The target is a cyclophilin-like domain-containing protein: MTTIKLVFGNTEVFAQPNDSQTAKAFAEKLPVTIPVGGTGIDFCGRMPFALPYDEADVHSGWVNGDVNYNPHGGWFAVLYGDEEHSGRYGDQVVMGRIEGSELAKVQSLDGDFDLRIELA

The starting antibody Fv, with its heavy and light chains each numbered sequentially: VH: QVQLVQSGAEVKKPGSSVKVSCKASGYTFIYDWMSWVRQAPGQGLEWIGGIFPLNGKANYNAKFQGRVTITVDKSTTTAYMELSSLRSEDTAVYFCARNDHLHSPHELRVWGQGTTVTVSS VL: DIQMTQSPSSLSASVGDRVTITCKASQSVYGYVAWYQQKPGKAPKFLIYAASHRASGVPDRFSGSGSGTDFTLTISSLQPEDFATYFCQQDYRRSSTFGQGTKLEIK

Every structure and every effect on binding described here comes from computation, not from experiment.

The first step is heavy L54K. With this substitution present, the binder's predicted hold on the target stays about the same. The leucine, in CDR-H2, only grazes target Asp82, whereas the lysine lies against it and forms a salt bridge. The new pairing may do little more than repay the cost of drawing two charges out of water. The starting design remains the running best.

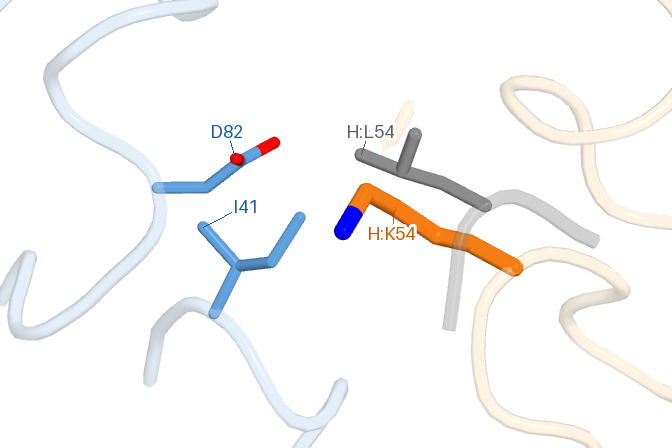
Heavy L54K, with the old side chain in gray, the new one in orange, and target Ile41 and Asp82 in blue. Only one of the repeated predictions is pictured each time, with dashes for its possible hydrogen bonds; the text counts only contacts that most of the models share.

The second step combines heavy Y31W, L102S and H103M with light Y30F. In this variant, the modelled hold on the target is weaker. In CDR-H3, heavy Ser102 gives up the leucine's contacts with target Ile41, Trp62 and Tyr89, which pass to heavy Trp31, and heavy Met103 lacks the histidine's hydrogen bonds to target Asp42 and Asn70. The binder shifts, so that heavy His101 now bonds to target Asp42 while light Tyr32 loses target Met47. Disturbing CDR-H3 plausibly unseats the interface, although no substitution is tested alone.

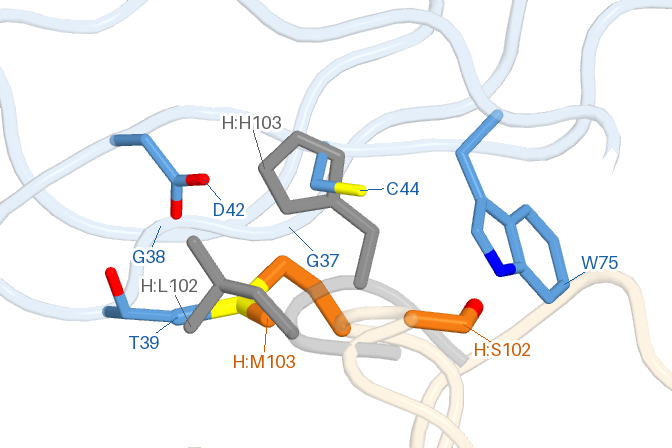
Heavy H103M and L102S near target Thr39, Asp42, Cys44 and Trp75, with the old binder laid onto the new pose.

Heavy D100E, when placed in the running best, leaves predicted binding about where it was. Neither side chain at this CDR-H3 position keeps a lasting contact with the target, so lengthening it while preserving its charge presumably matters little. The substitution is not retained.

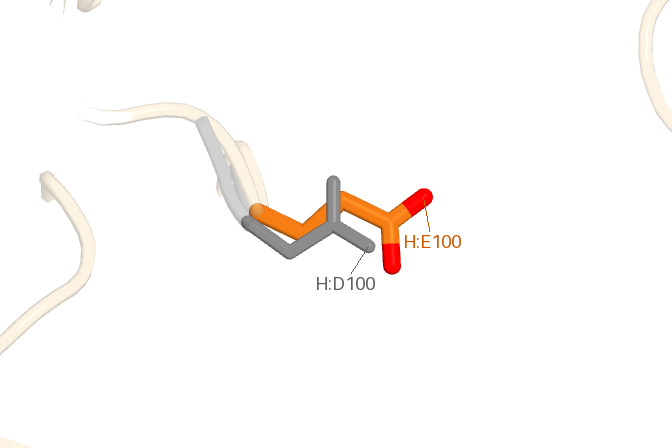
Heavy D100E, with no target residue close enough to be drawn.

The fourth step brings heavy T28D, L54K, N55T and L102P. From what the model says, the set likely enhances binding. Heavy Asp28, in CDR-H1, forms a salt bridge with target Arg88 where the threonine had no stable partner, and heavy Lys54 pairs with target Asp82. Heavy Thr55 turns a glancing contact into a hydrogen bond to the backbone of target Thr39 and rests on Gly40 beside it. Heavy Pro102 keeps only target Tyr89 of the leucine's partners, but its ring may stiffen the loop. Elsewhere, heavy His101 meets target Trp75 and light Arg94 pairs with target Asp112. Since heavy L54K alone made little difference, the gain probably needs at least one of the others. All four are carried forward.

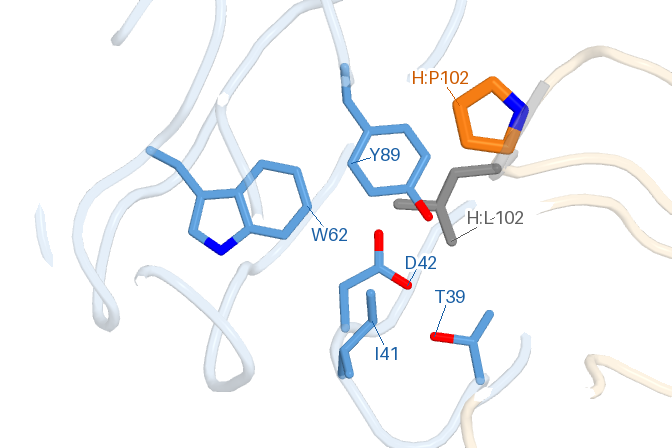
Heavy L102P beside target Ile41, Trp62 and Tyr89.

The fifth step introduces heavy D28Y, Y31W and K54N with light Y30W. Relative to the running best, they make the computed interaction far weaker. The salt bridge to target Arg88 disappears, and the one to target Asp82 becomes a hydrogen bond. Heavy Trp31 adds contact with target His85 and a backbone hydrogen bond to target Tyr89, while light Trp30 stays on target Pro48. Extra aromatic surface seems a poor exchange for the charge pairs, though the contacts do not fully explain so large a loss.

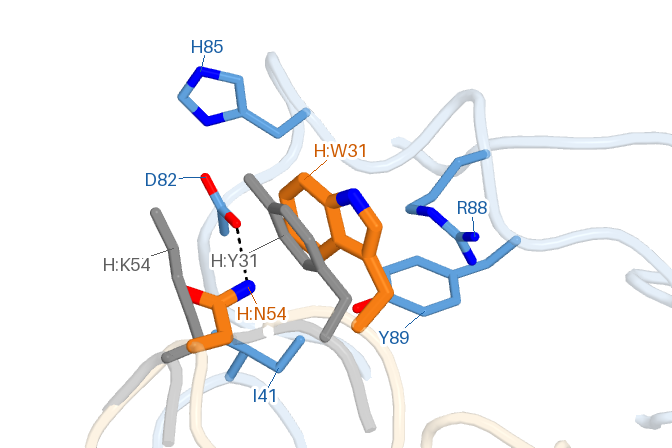
Heavy Y31W and K54N with target Asp82, His85, Arg88 and Tyr89.

Provided heavy D28T, T55N and P102L are present along with light Y30F, the binder's hold is expected to loosen. This step undoes three of the retained substitutions. Heavy Leu102 recovers target Ile41 and Trp62, and heavy Asn55 still bonds to the backbone of target Thr39, but heavy Thr28 only brushes target Arg88 and heavy Phe52 leaves target Ile41. Light Phe30 keeps the tyrosine's place on target Pro48. The missing salt bridge is again a reasonable suspect, and the running best stands.

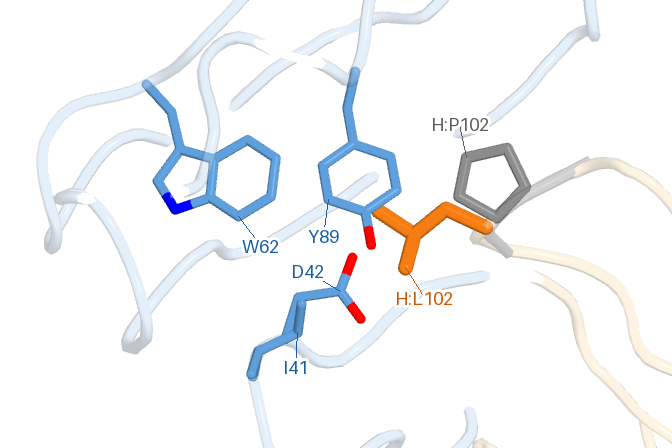
Heavy P102L with target Ile41, Asp42, Trp62 and Tyr89.

The seventh step joins heavy D28T to light Y30D, Y92D and R94D. In this variant, the predicted hold is far weaker. The model cannot place the binder reliably, so only the former contacts can be read. Besides the bridge to target Arg88, these include light Tyr30 on target Pro48, light Tyr92 on target Pro35 and Arg46, and light Arg94 paired with target Asp112. Three aspartates would remove packing surface and could be repelled by target Asp112 and Asp114.

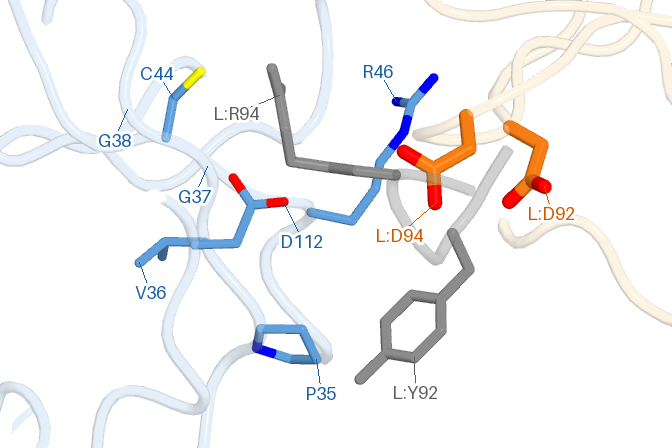
Light R94D and Y92D with target Pro35, Gly37, Arg46 and Asp112.

Heavy Y31I, T55A and H103M with light Y92V, when placed in the running best, shift predicted binding unfavorably. Heavy Met103 fits against target Cys44, Trp75 and Ala77 but supplies no hydrogen bond to target Asp42 or Asn70. Heavy Ala55, lacking a hydroxyl, loses the bond to target Thr39, and light Val92 scarcely reaches target Pro35 and Arg46. Heavy Ile31 preserves the tyrosine's packing. Lost polar bonds and the lost light-chain ring may share the cost.

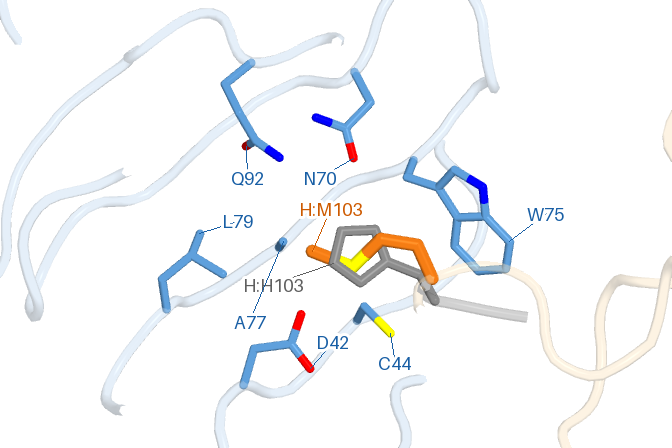
Heavy H103M among target Asp42, Cys44, Asn70, Trp75 and Ala77.

The ninth step brings heavy Y31R and K57N with light Y30R and R94N. According to the model, they likely diminish binding greatly. No dependable arrangement of the complex emerges. In the running best, heavy Lys57 and light Arg94 pair with target Asp110 and Asp112, and neutral asparagines cannot form those salt bridges. Heavy Arg31 would also put a positive charge where a ring lay against target Arg88. Either effect could contribute.

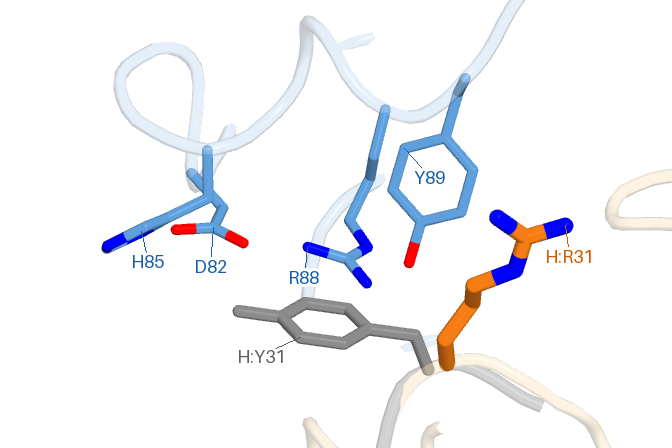
Heavy Y31R near target His85, Arg88 and Tyr89, with the variant laid onto the earlier design's pose.

Relative to the running best, light R94W makes the modelled interaction stronger. The arginine, in CDR-L3, touches target Gly37 and pairs with target Asp112. The tryptophan spreads over target Val36, Gly37 and Cys44 and forms a hydrogen bond to the cysteine's backbone. Glycine leaves a strand's surface open, which probably suits a broad, flat ring with its own hydrogen-bond donor. Target Asp112 finds a new partner in heavy Asn59, while heavy His101 leaves target Trp75. Here the gain belongs to a single substitution, which joins the running best.

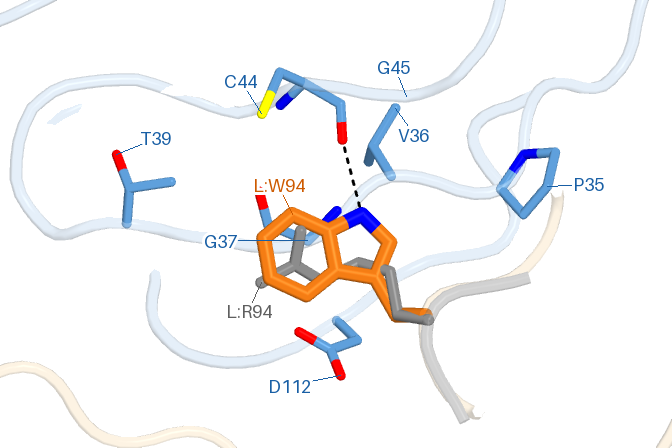
Light R94W with target Val36, Gly37, Cys44 and Asp112.

With heavy H103T and light Y30L in place, the hold on the target is predicted to loosen sharply. Heavy Thr103 still touches target Cys44 and Trp75, and light Leu30 still touches target Pro48. What vanishes is the histidine's hydrogen bonding to target Asp42 and Asn70. Threonine is polar but probably too short to reach these partners, suggesting that packing alone does not satisfy this site.

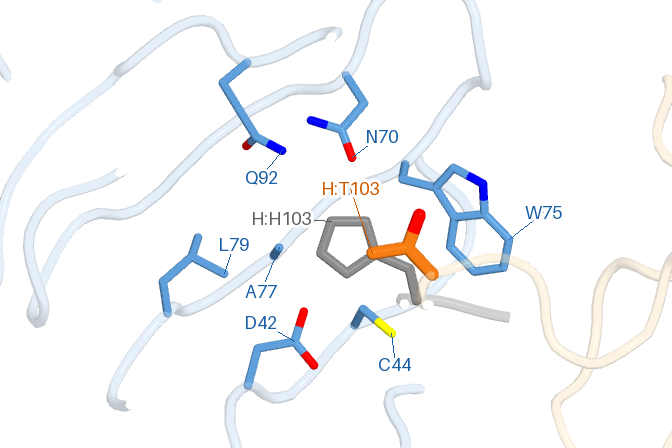
Heavy H103T with target Asp42, Cys44, Asn70 and Trp75.

In the variant carrying light Y32H and R93S, the computed hold is weaker. Light His32, in CDR-L1, retains contact with target Arg46 and the bond to the backbone of target Met47, but loses the packing against that methionine and the bond to the backbone of target Gly74. Light Ser93 abandons both target Pro35 and the salt bridge with target Asp114. Both replacements appear to lack the necessary reach, and their shares of the loss cannot be separated.

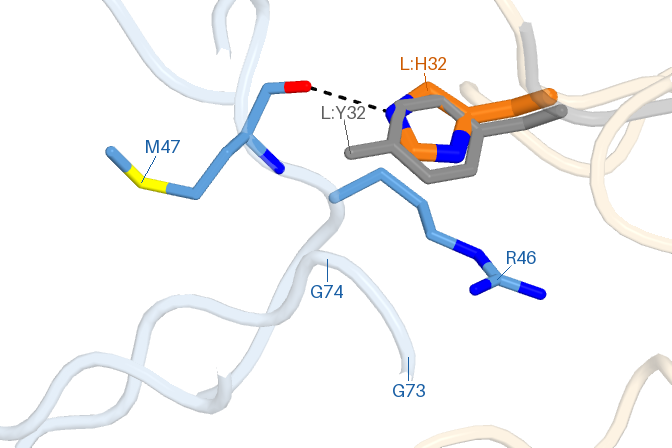
Light Y32H beside target Arg46, Met47 and Gly74.

Heavy W33Y and N99G, when placed in the running best, shift predicted binding favorably. Direct contacts do not explain this: heavy Trp33 rested on target Thr39, and neither new residue holds a steady contact. The smaller side chains may let neighboring loops settle differently. Heavy Lys54 gains a hydrogen bond to target His85, heavy Asn59 gains one to the backbone of target Gly38, and heavy Lys57 trades target Gly38 for Gly40. Heavy His103 loses its bond to target Asn70, which suggests that this bond is dispensable. Both substitutions are carried forward.

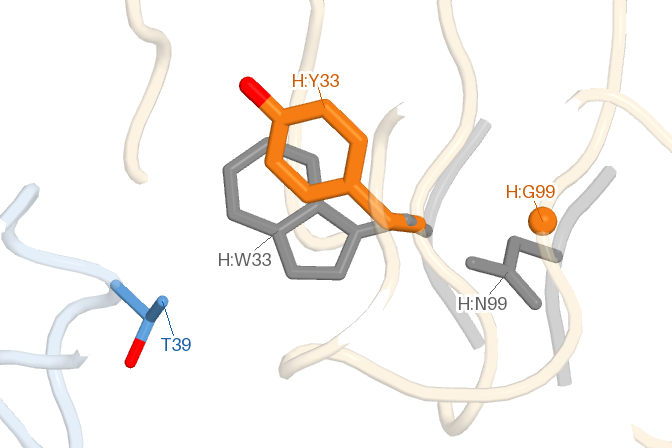
Heavy W33Y and N99G with target Thr39.

The fourteenth step combines heavy D28W, Y31W and F52V with light Y30F. From what the model says, they likely diminish binding. Heavy Trp28 forfeits the salt bridge to target Arg88, and heavy Val52 keeps target Thr39 but no longer spans target Ile41 and Tyr89 as the phenylalanine did. Light Phe30 remains on target Pro48. Heavy Trp31 again adds target His85 and a backbone hydrogen bond, apparently too little to compensate.

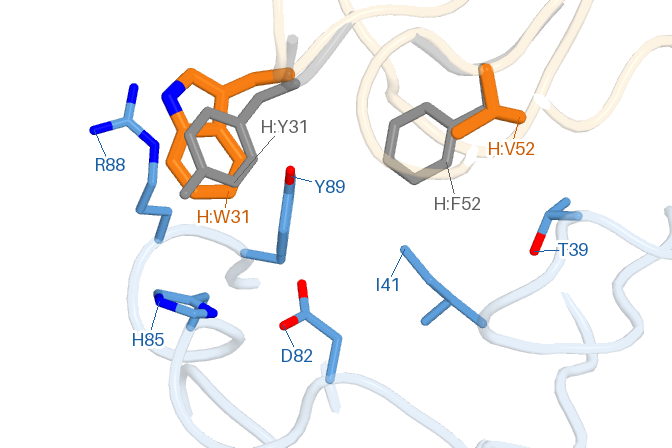
Heavy Y31W and F52V with target Thr39, Ile41, His85, Arg88 and Tyr89.

Relative to the running best, heavy K54H makes the predicted interaction neither clearly stronger nor weaker. The histidine lies against target Asp82 and hydrogen-bonds to it, giving up the lysine's salt bridge and its bond to target His85. As in the first step, a positive charge here seems to count for little. The lysine stays.

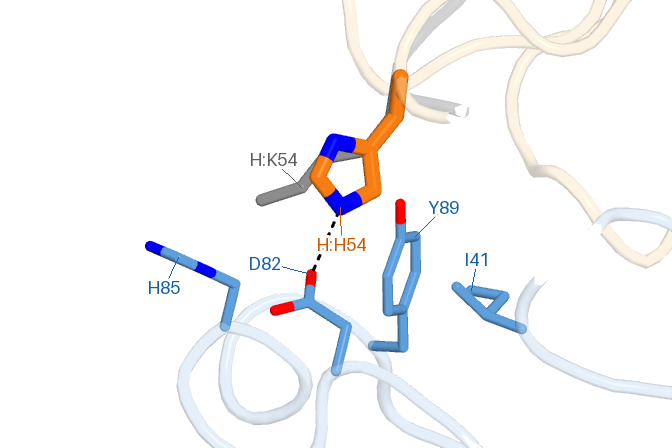
Heavy K54H near target Asp82, His85 and Tyr89.

Provided light Y30P is present, the binder's hold is expected to remain much the same. The proline meets target Pro48 as the tyrosine did, and light Tyr92 now leans on that residue too. An aromatic ring thus appears unnecessary at this CDR-L1 position. The running best is unchanged.

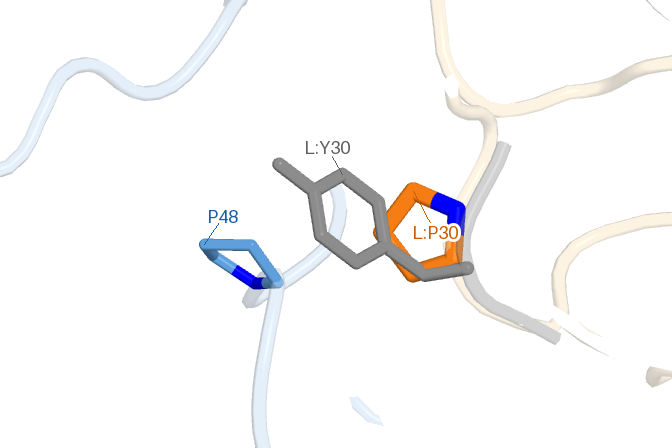
Light Y30P beside target Pro48.

In the variant with heavy K54N and light Y30G, the modelled hold is essentially unchanged. Heavy Asn54 keeps only a hydrogen bond to target Asp82, and light Gly30 lets go of target Pro48. The pair is not adopted, but its tolerance suggests that the large losses in the fifth and eleventh steps owe more to the heavy substitutions at positions 28, 31 or 103.

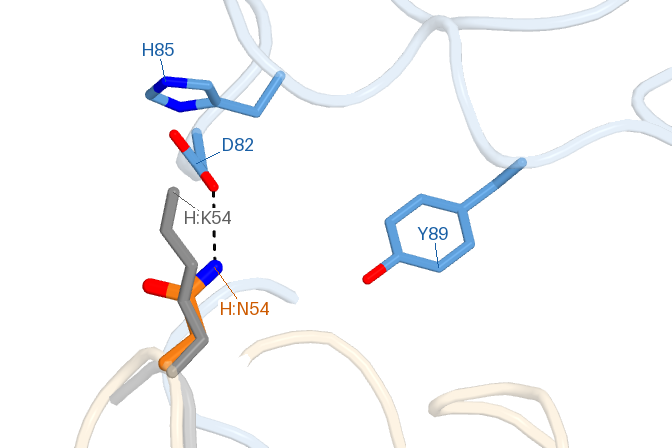
Heavy K54N with target Asp82, His85 and Tyr89.

The overall best design is that of the thirteenth step, predicted to bind far better than the start and modelled with a confident interface. It carries heavy T28D, W33Y, L54K, N55T, N99G and L102P, and light R94W: VH: QVQLVQSGAEVKKPGSSVKVSCKASGYDFIYDYMSWVRQAPGQGLEWIGGIFPKTGKANYNAKFQGRVTITVDKSTTTAYMELSSLRSEDTAVYFCARGDHPHSPHELRVWGQGTTVTVSS VL: DIQMTQSPSSLSASVGDRVTITCKASQSVYGYVAWYQQKPGKAPKFLIYAASHRASGVPDRFSGSGSGTDFTLTISSLQPEDFATYFCQQDYRWSSTFGQGTKLEIK

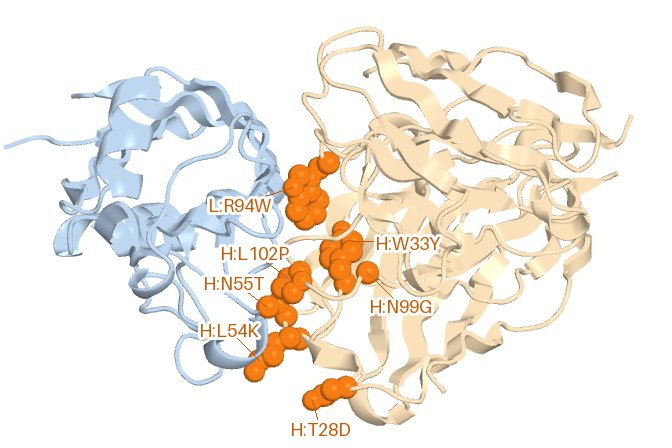
The whole final complex, with the target in pale blue, the binder in pale orange, and side chains that differ from the start as orange spheres.

The predictions favor a tryptophan at light 94, covering target Val36 and Gly37 and bonding to the backbone of target Cys44, the only gain traced to one substitution. Evidence from combinations favors a histidine at heavy 103 that bonds to target Asp42 while lying against target Cys44 and Trp75, and an acid at heavy 28 facing target Arg88. It also supports aromatic rings at heavy 52, over target Ile41 and Tyr89, and at light 32 and 92, around target Arg46. That arginine pairs with heavy Glu107 and light Asp91, which are never varied. Heavy Lys57 and light Arg93 supply positive partners for target Asp110 and Asp114, while heavy Tyr33, Thr55, Gly99 and Pro102 are favored as members of their groups.

Heavy 54 and light 30 accept quite different side chains, and heavy 100 accepts either acid. The predictions argue against combinations that put methionine or threonine at heavy 103, remove the acid at heavy 28, fill the light-chain contacts with aspartates, or shorten the side chains that reach the target's backbone and charges. Added bulk at heavy 31 rescues none of the variants in which it appears.